# Fitting a minibinder to a DUF2383 domain protein

The starting design is a 90-residue minibinder that lays its first and third helices against a DUF2383 domain-containing protein from a Verrucomicrobiaceae bacterium.

Target: MNATREIPADHSIAICNKLLRGELAAVETYGQAIMKYDTLPESDELRRIRMEHSNSAKLLAANVRALGGYPTPDSGAWGLFVSAVQGAANLLGEESALESLKQGEEIGRKDYEEALQDERVVEDFRVLIRTELLPPVMNHIAVLQSREQAA

Starting design: SSSSISARNIFQILYDGLSALMSSVLSSASSSSDDDDDRPLSPDDRAQLSLVKEAMEILREVADDDVDNAPTLLDLARRFLREFRDLDAA

Backbone model:
């Protein structure tokens, strides 16, 4: 069942809420790292990236509503797991913290790429991913790679 | 001292987070199922709980080793994290 307005939106809603939980978790994990390392020169760039994740979460929540669903209110069990991992990484130092943030971004990249290949995800949602959601993630990975080398 | 982050400290942070996660999954499962057979867990919830229980056991075993395993614990937790994400497909 592909790409018609008559197909149930349930799968697209579920995928969109999964991605929304991911973006909300990213806001949380960047917040953890910024709080721990708030005096470092790169903290302004980390704050910018966190705001971009917050914006992506808003786009995903709006898309869930447009599909007729109810956007998840929080990052759920996913957020609890990734926040525990980030908290542990933050204790091992700045390089560990930045690597953990980068690995979170790589999971997000994989999730967006999988959604793009999923034939049951509606085309308007795929366009949103290609144009607004995936490109910032690719930039974040590049920035974190660069910062890791300098740390 | 601040220079001696132990595997036990890393383990405790991870363990506490996974415990909260288990509670979250169990709370969600009890509200979603309505079968008369004691509200069985969904396949997704059962898989998530099984993975989290496995992670908690393995992290404890590694943390009980005499060797400083903080980087190993973190790497292992990251591997479980990626697996957990795949179970959160819907």
């Amino acid at each position: 069942m592909n790409a018609t307005r008559e197909i149930p939106a349930d799968h697209s809603i579920a995928i969109c809420n999964k991605l929304l939980r991911g973006e909300l978790a990213a806001v949380e994990t960047y917040g953890q790292a910024i709080m721990k390392y708030d005096t470092l020169p790169e903290s302004d760039e980390l704050r910018r990236i966190r705001m971009e994740h917050s914006n992506s979460a808003k786009l995903l929540a709006a898309n869930v509503r447009a599909l007729g669903g109810y956007p998840t209110p929080d990052s759920g069990a996913w957020g609890l797991f990734v926040s525990a991992v980030q908290g542990a990484a933050n204790l091992l130092g700045e390089e560990s913290a930045l690597e953990s943030l980068k690995q979170g971004e790589e999971i997000g990249r994989k999730d967006y790429e999988e959604a793009l290949q999923d034939e049951r995800v509606v085309e308007d949602f795929r366009v949103l991913i290609r144009t607004e959601l995936l490109p910032p993630v690719m930039n974040h990975i590049a920035v974190l790679q660069s910062r890791e080398q300098a740390a | 001292s601040s220079s001696s982050i132990s595997a036990r400290n890393i383990f405790q942070i991870l363990y506490d987070g996974l415990s909260a996660l288990m509670s979250s999954v169990l709370s969600s499962a009890s509200s979603s199922s309505d079968d008369d057979d004691d509200r069985p867990l969904s396949p997704d919830d059962r898989a998530q709980l099984s993975l989290v229980k496995e992670a908690m056991e393995i992290l404890r075993e590694v943390a009980d080793d005499d060797v400083d395993n903080a980087p190993t614990l973190l790497d292992l937790a990251r591997r479980f994290l990626r697996e957990f994400r795949d179970l959160d497909a819907a």

All structures and outcomes here are computed, and none has been measured.

On binder helix 1, I10, I13, L14, L18 and L21 cover a hydrophobic strip running from target L92 to F81 and A77. On helix 3, L74 meets target A89, while F80, L81 and F84 gather around target W78 and F81. Nearby, binder R85, D86 and D88 form salt bridges with target D111, K110 and R21, respectively.

Each round is compared with the reference, the best design so far, which is initially the starting design.

## Helix 3 and the tail

Round 1. After F80H and A89M, does the binder attach better than before?

Prediction: No, it attaches far less well. Binder F80 rests against target F81, while A89, in the tail, has no steady contact. The variant cannot be placed reliably on the target. A polar histidine may suit that aromatic neighbour poorly, but the two mutations are not separated.

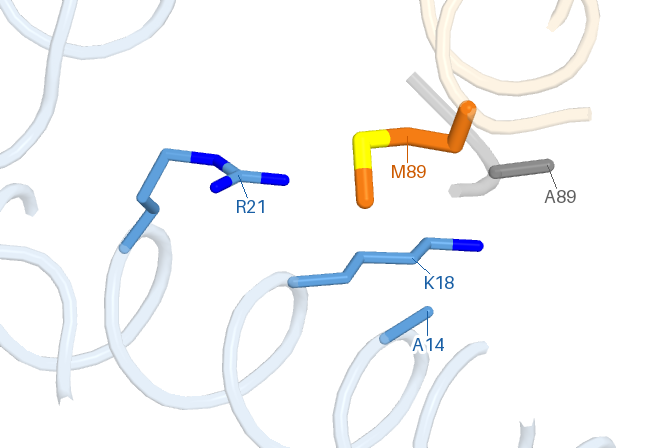
A89M beside target A14, K18 and R21, with the old side chain gray, the new one orange and target residues blue. Here and below, any dashes link polar atoms that lie close in one sampled model; the text follows the consensus of the predictions, so the two can differ.

Round 2. Does P71R gain or lose affinity?

Prediction: It loses a great deal. Neither proline nor arginine holds a contact from this helix 3 position, although binder I13 shifts from target A88 to A84. The contacts leave the size of the loss unexplained.

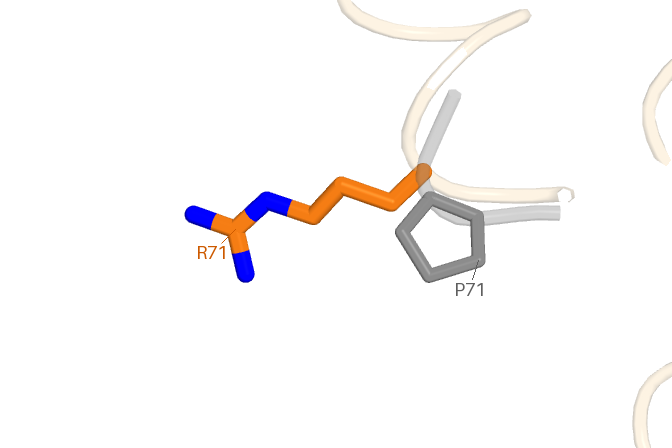
P71R, with no target residue near enough to draw.

Round 3. How would L74A change the interaction?

Prediction: It would weaken it greatly. Binder L74 leans on target A89, and with alanine no dependable binding arrangement emerges. A methyl group is probably too short to fill the space opposite such a small residue.

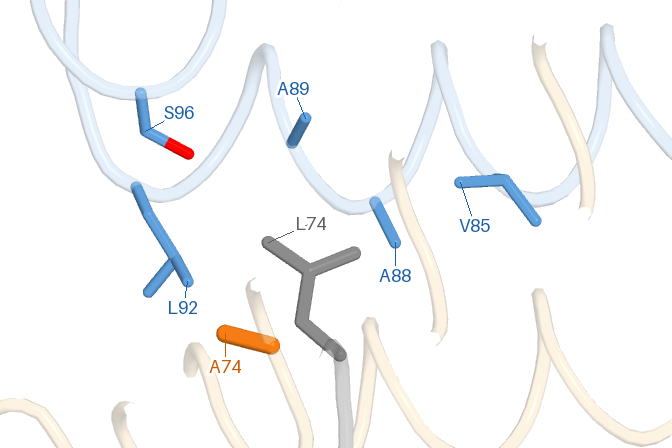
L74A, laid onto the earlier design's pose, with target V85, A88, A89, L92 and S96.

## The hydrophobic strip and its borders

Round 4. Would the I5V and G17P variant bind less well than the reference?

Prediction: Yes, far less well. Both helix 1 positions only graze the target beforehand. Binder V5 now presses on target L91 and P17 on target L80 and A84, but binder L21 leaves target F81. Proline lacks the backbone hydrogen that a helix needs, so distortion may outweigh the new contacts, though valine could contribute.

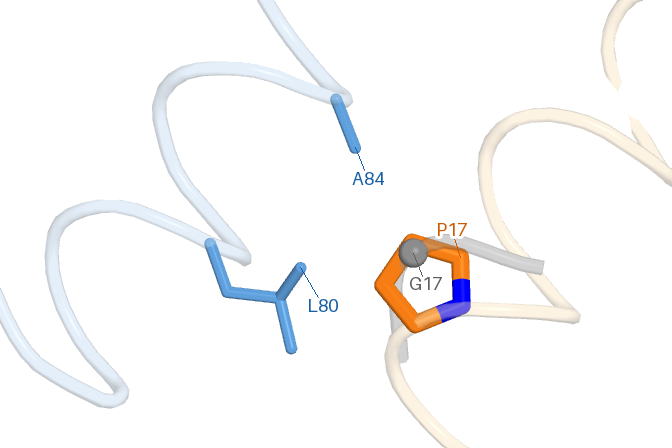
G17P next to target L80 and A84.

Round 5. Would L81V with R85Y make a stronger or a weaker candidate?

Prediction: Much weaker, it seems. Binder V81 keeps leucine's partners, target W78, F81, V82 and V85. Binder Y85 still lies against target K18 and W78 and adds I107, but trades the salt bridge with target D111 for a hydrogen bond. Either the lost charge or looser filling by valine could be responsible.

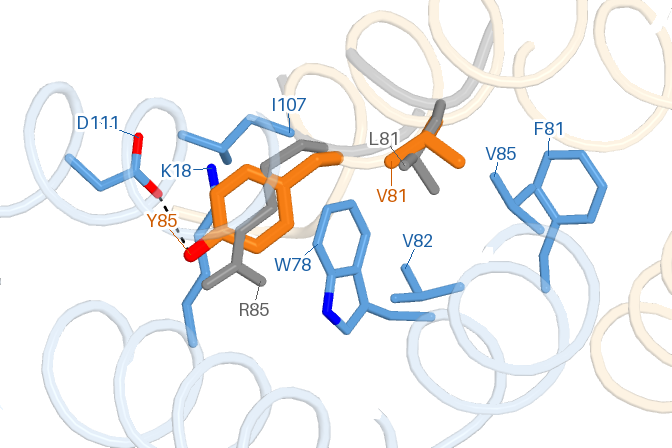
R85Y and L81V among target K18, W78, F81, V82, V85, I107 and D111.

Round 6. Is L21W with A77W an improvement on the reference?

Prediction: No, a large step backward. Binder L21 sits against target A77 and F81, and binder A77 just brushes target F81 and V85. With both tryptophans, the binder's placement becomes uncertain. Two bulky rings may crowd the space around target F81.

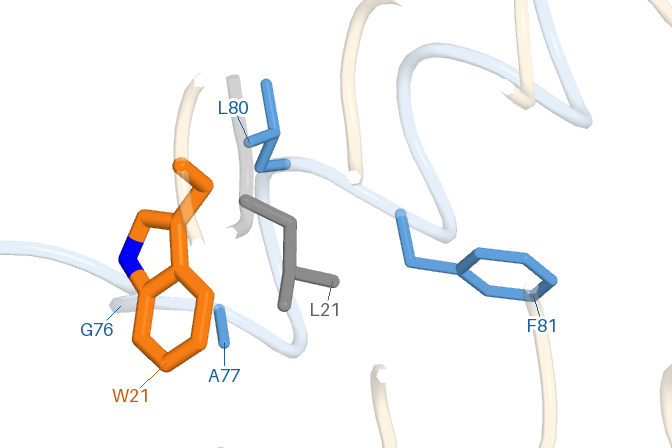
L21W beside target G76, A77, L80 and F81.

## Around target W78 and F81

Round 7. Does the binder attach better after F80L and F84Y?

Prediction: No, it attaches much less well. Binder L80 retains the contact with target F81. Binder F84 spans target A77, W78 and F81, whereas tyrosine keeps only W78. Its hydroxyl may be awkward in this nonpolar spot, although F80L cannot be ruled out.

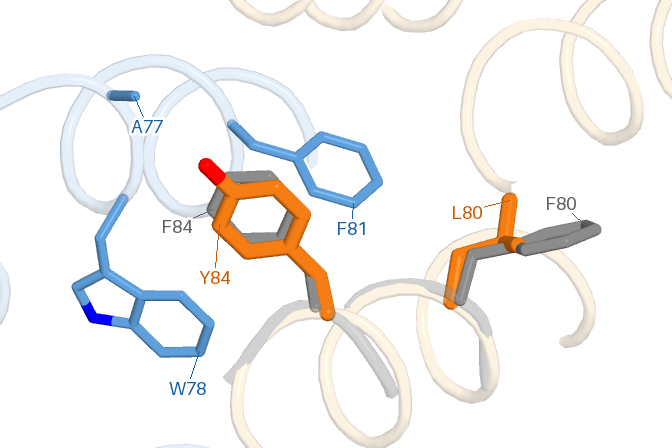
F84Y and F80L facing target A77, W78 and F81.

Round 8. Does affinity rise or fall with R85W?

Prediction: It falls. Like tyrosine, tryptophan lies against target K18, W78 and I107 and hydrogen-bonds to target D111, without forming a salt bridge. This single mutation suggests that arginine's charge is worth more than added ring surface, even with positive target K18 and R21 nearby.

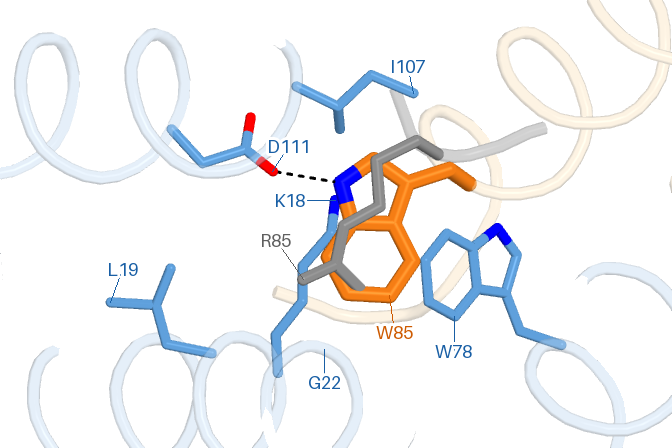
R85W among target K18, L19, G22, W78, I107 and D111.

Round 9. What would L18V and A89Q do to the interaction?

Prediction: They would weaken it sharply. Binder L18 touches target F81, binder A89 has no regular partner, and the variant finds no convincing position on the target. Valine is shorter and less comfortable in a helix, making it a plausible but unproven cause.

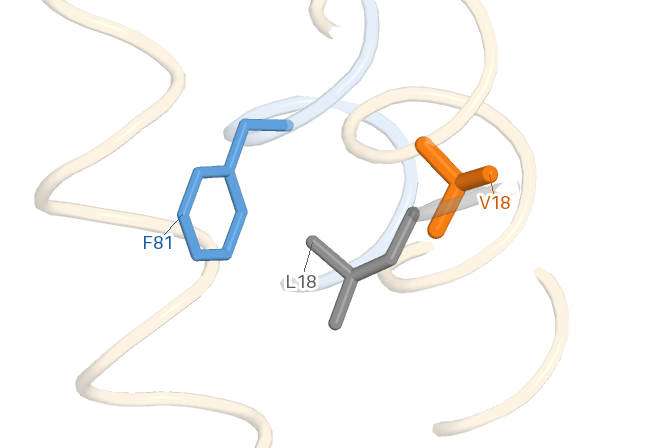
L18V, laid onto the earlier design's pose, with target F81.

Round 10. Would F84E bind less well than the reference?

Prediction: Yes, far less well. Glutamate replaces the ring that covers target A77, W78 and F81, and no reliable pose remains. Burying a negative charge against nonpolar side chains is probably too costly.

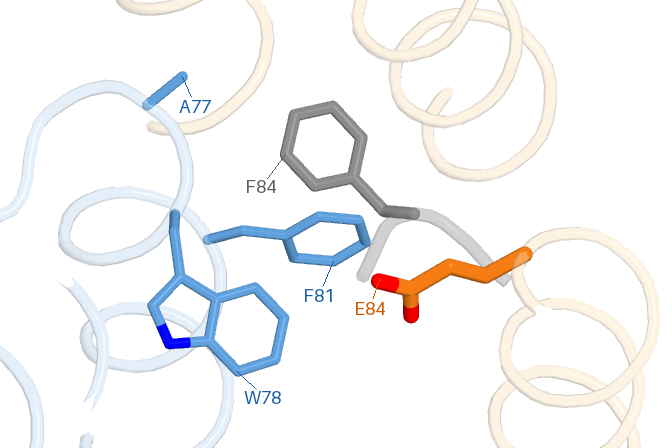
F84E, laid onto the earlier design's pose, with target A77, W78 and F81.

## The polar edge

Round 11. Is R82Y with D88T a stronger or a weaker candidate?

Prediction: Neither; it seems about equivalent. Binder Y82 keeps arginine's contact with target I107, adds Q103 and hydrogen-bonds to target E106. Binder T88 gives up the salt bridge with target R21, and binder R78 loses its hydrogen bond to target Q103. Gains may offset losses, or these contacts may matter little. Neither mutation is kept.

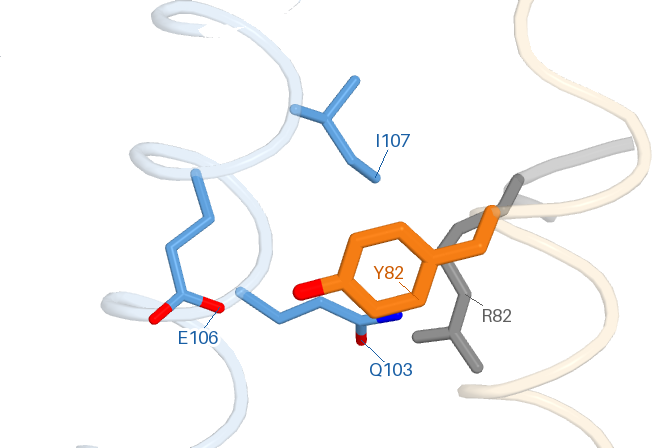
R82Y near target Q103, E106 and I107.

Round 12. Does R85T improve on the reference?

Prediction: No, it is a big step backward. Only the backbone hydrogen bond to target K18 survives at this position, and binder F80 also leaves target F81. Threonine loses both the salt bridge with target D111 and the packing against target W78, which may explain why it fares worse than tryptophan.

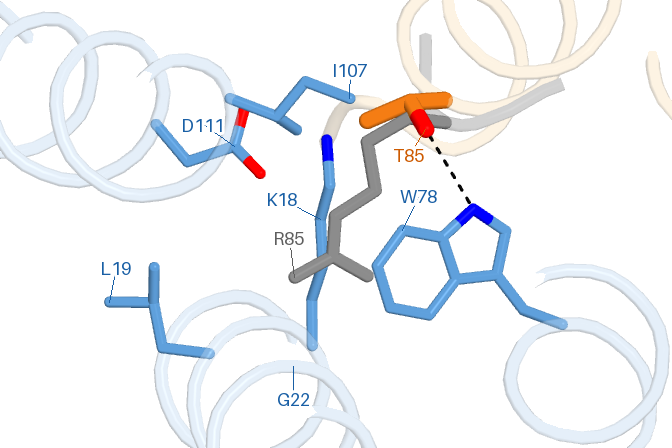
R85T with target K18, L19, G22, W78, I107 and D111.

Round 13. With A89M and A90E, does the binder attach better?

Prediction: No, it attaches less well. Binder M89 reaches target K18, but E90 only skims target A14, where alanine sat closely, and binder F84 loses target A77. The tail may prefer a small final residue. A89M allows a pose here, which points suspicion for round 1 toward F80H.

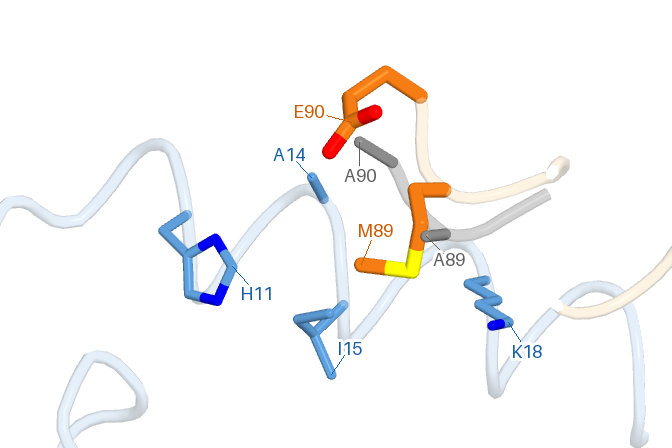
A89M and A90E alongside target H11, A14, I15 and K18.

## Along helix 3 and its neighbours

Round 14. Does F80V gain or lose affinity?

Prediction: It gains affinity and becomes the reference. Valine still touches target F81, while binder A70 and L74 pick up target L92. On helix 1, I10 loses target L92, and I13 exchanges target A88 and L91 for A84. The smaller nonpolar side chain may let helix 3 settle better, though similar shifts appear in poorer variants and do not fully explain the gain.

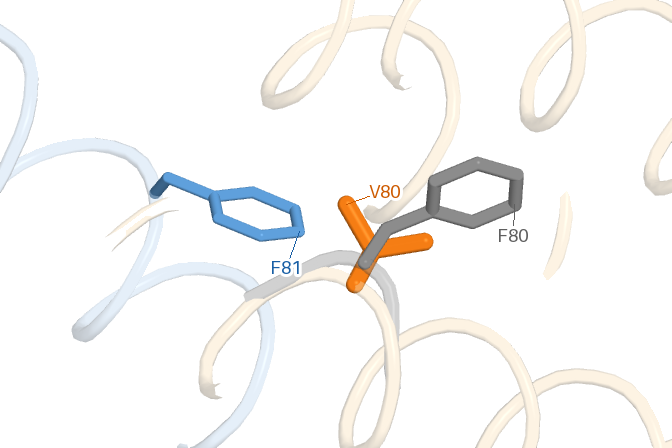
F80V against target F81.

Round 15. How would P71M and A90K affect the interaction?

Prediction: They would weaken it. Methionine, like proline, only grazes target L92. Binder K90 swaps alanine's faint contacts with target A14 and K18 for equally faint ones with H11 and I15. Binder I10 regains target L92, but R78 loses a hydrogen bond to target S100. These small changes give no clear cause.

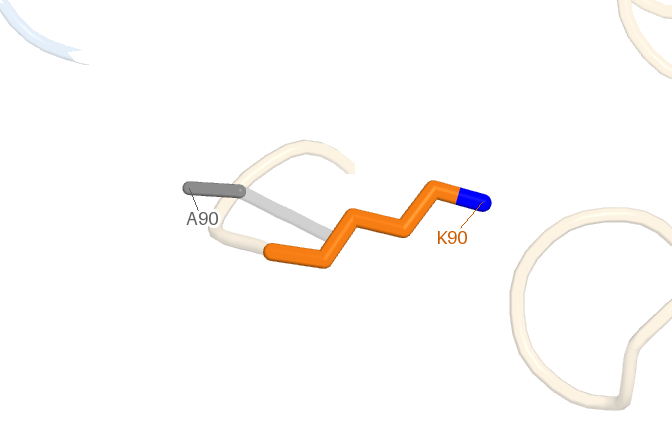
A90K, with the old binder laid onto the new pose and no target residue near enough to draw.

Round 16. Would the I13L and R78F variant bind less well than the reference?

Prediction: No, it would bind better, and both mutations join F80V. Binder L13 lies over target G87 and A88 instead of A84. Binder F78 gives up arginine's hydrogen bonds to target S96 and S100 and nestles against target V85, E99, S100 and Q103. Binder A77 now meets target V85, and R82 hydrogen-bonds to target Q103. Closer nonpolar packing may repay the lost bonds, but neither mutation can be credited alone.

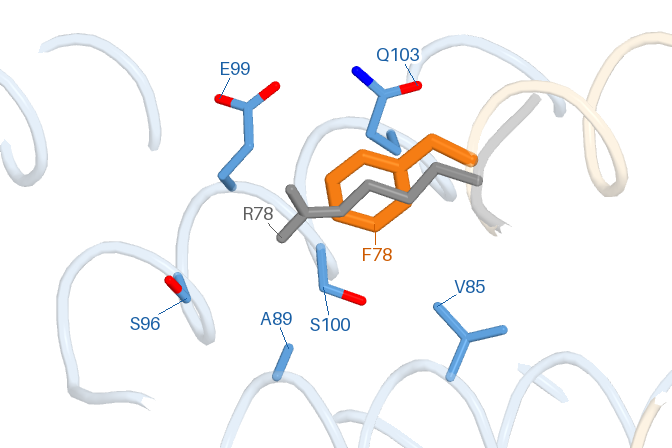
R78F among target V85, A89, S96, E99, S100 and Q103.

## What the target wants

The best design carries I13L, R78F and F80V. It is predicted to bind better than the start, with a confidently modelled interface.

Final design: SSSSISARNIFQLLYDGLSALMSSVLSSASSSSDDDDDRPLSPDDRAQLSLVKEAMEILREVADDDVDNAPTLLDLAFRVLREFRDLDAA

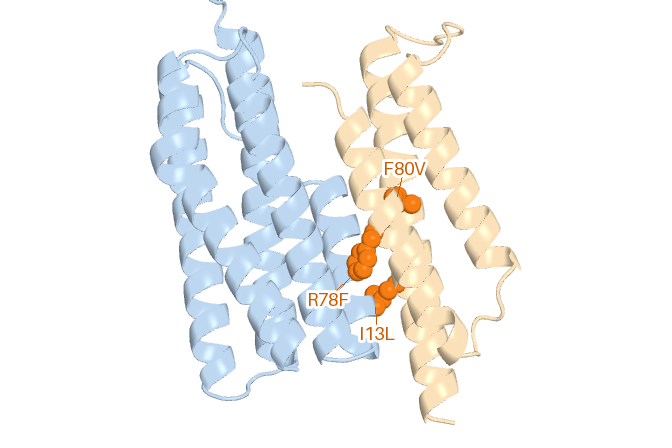
The final complex, with the target pale blue, the binder pale orange and side chains that differ from the start as orange spheres.

The predictions favor continuous nonpolar cover from target W78 to L92. Binder I10, L13, L14, L18 and L21 supply it from helix 1, and L74, V80, L81 and F84 from helix 3. Size needs matching to each site: leucine rather than alanine at binder position 74, but compact valine at 80, and phenylalanine at 84. Phenylalanine at 78 is favored in combination with leucine at 13.

At the polar edge, they favor keeping binder R85, which both covers target W78 and pairs with target D111. Binder D86 retains its salt bridge with target K110 but is never varied, while positions 82 and 88 tolerate a joint change.

They argue against a negative charge at binder position 84, a neutral residue at 85 and arginine at 71. On evidence from paired mutations only, they also discourage proline within helix 1, tryptophans at 21 and 77, shorter side chains at 18 and 81, and charged replacements for binder A90.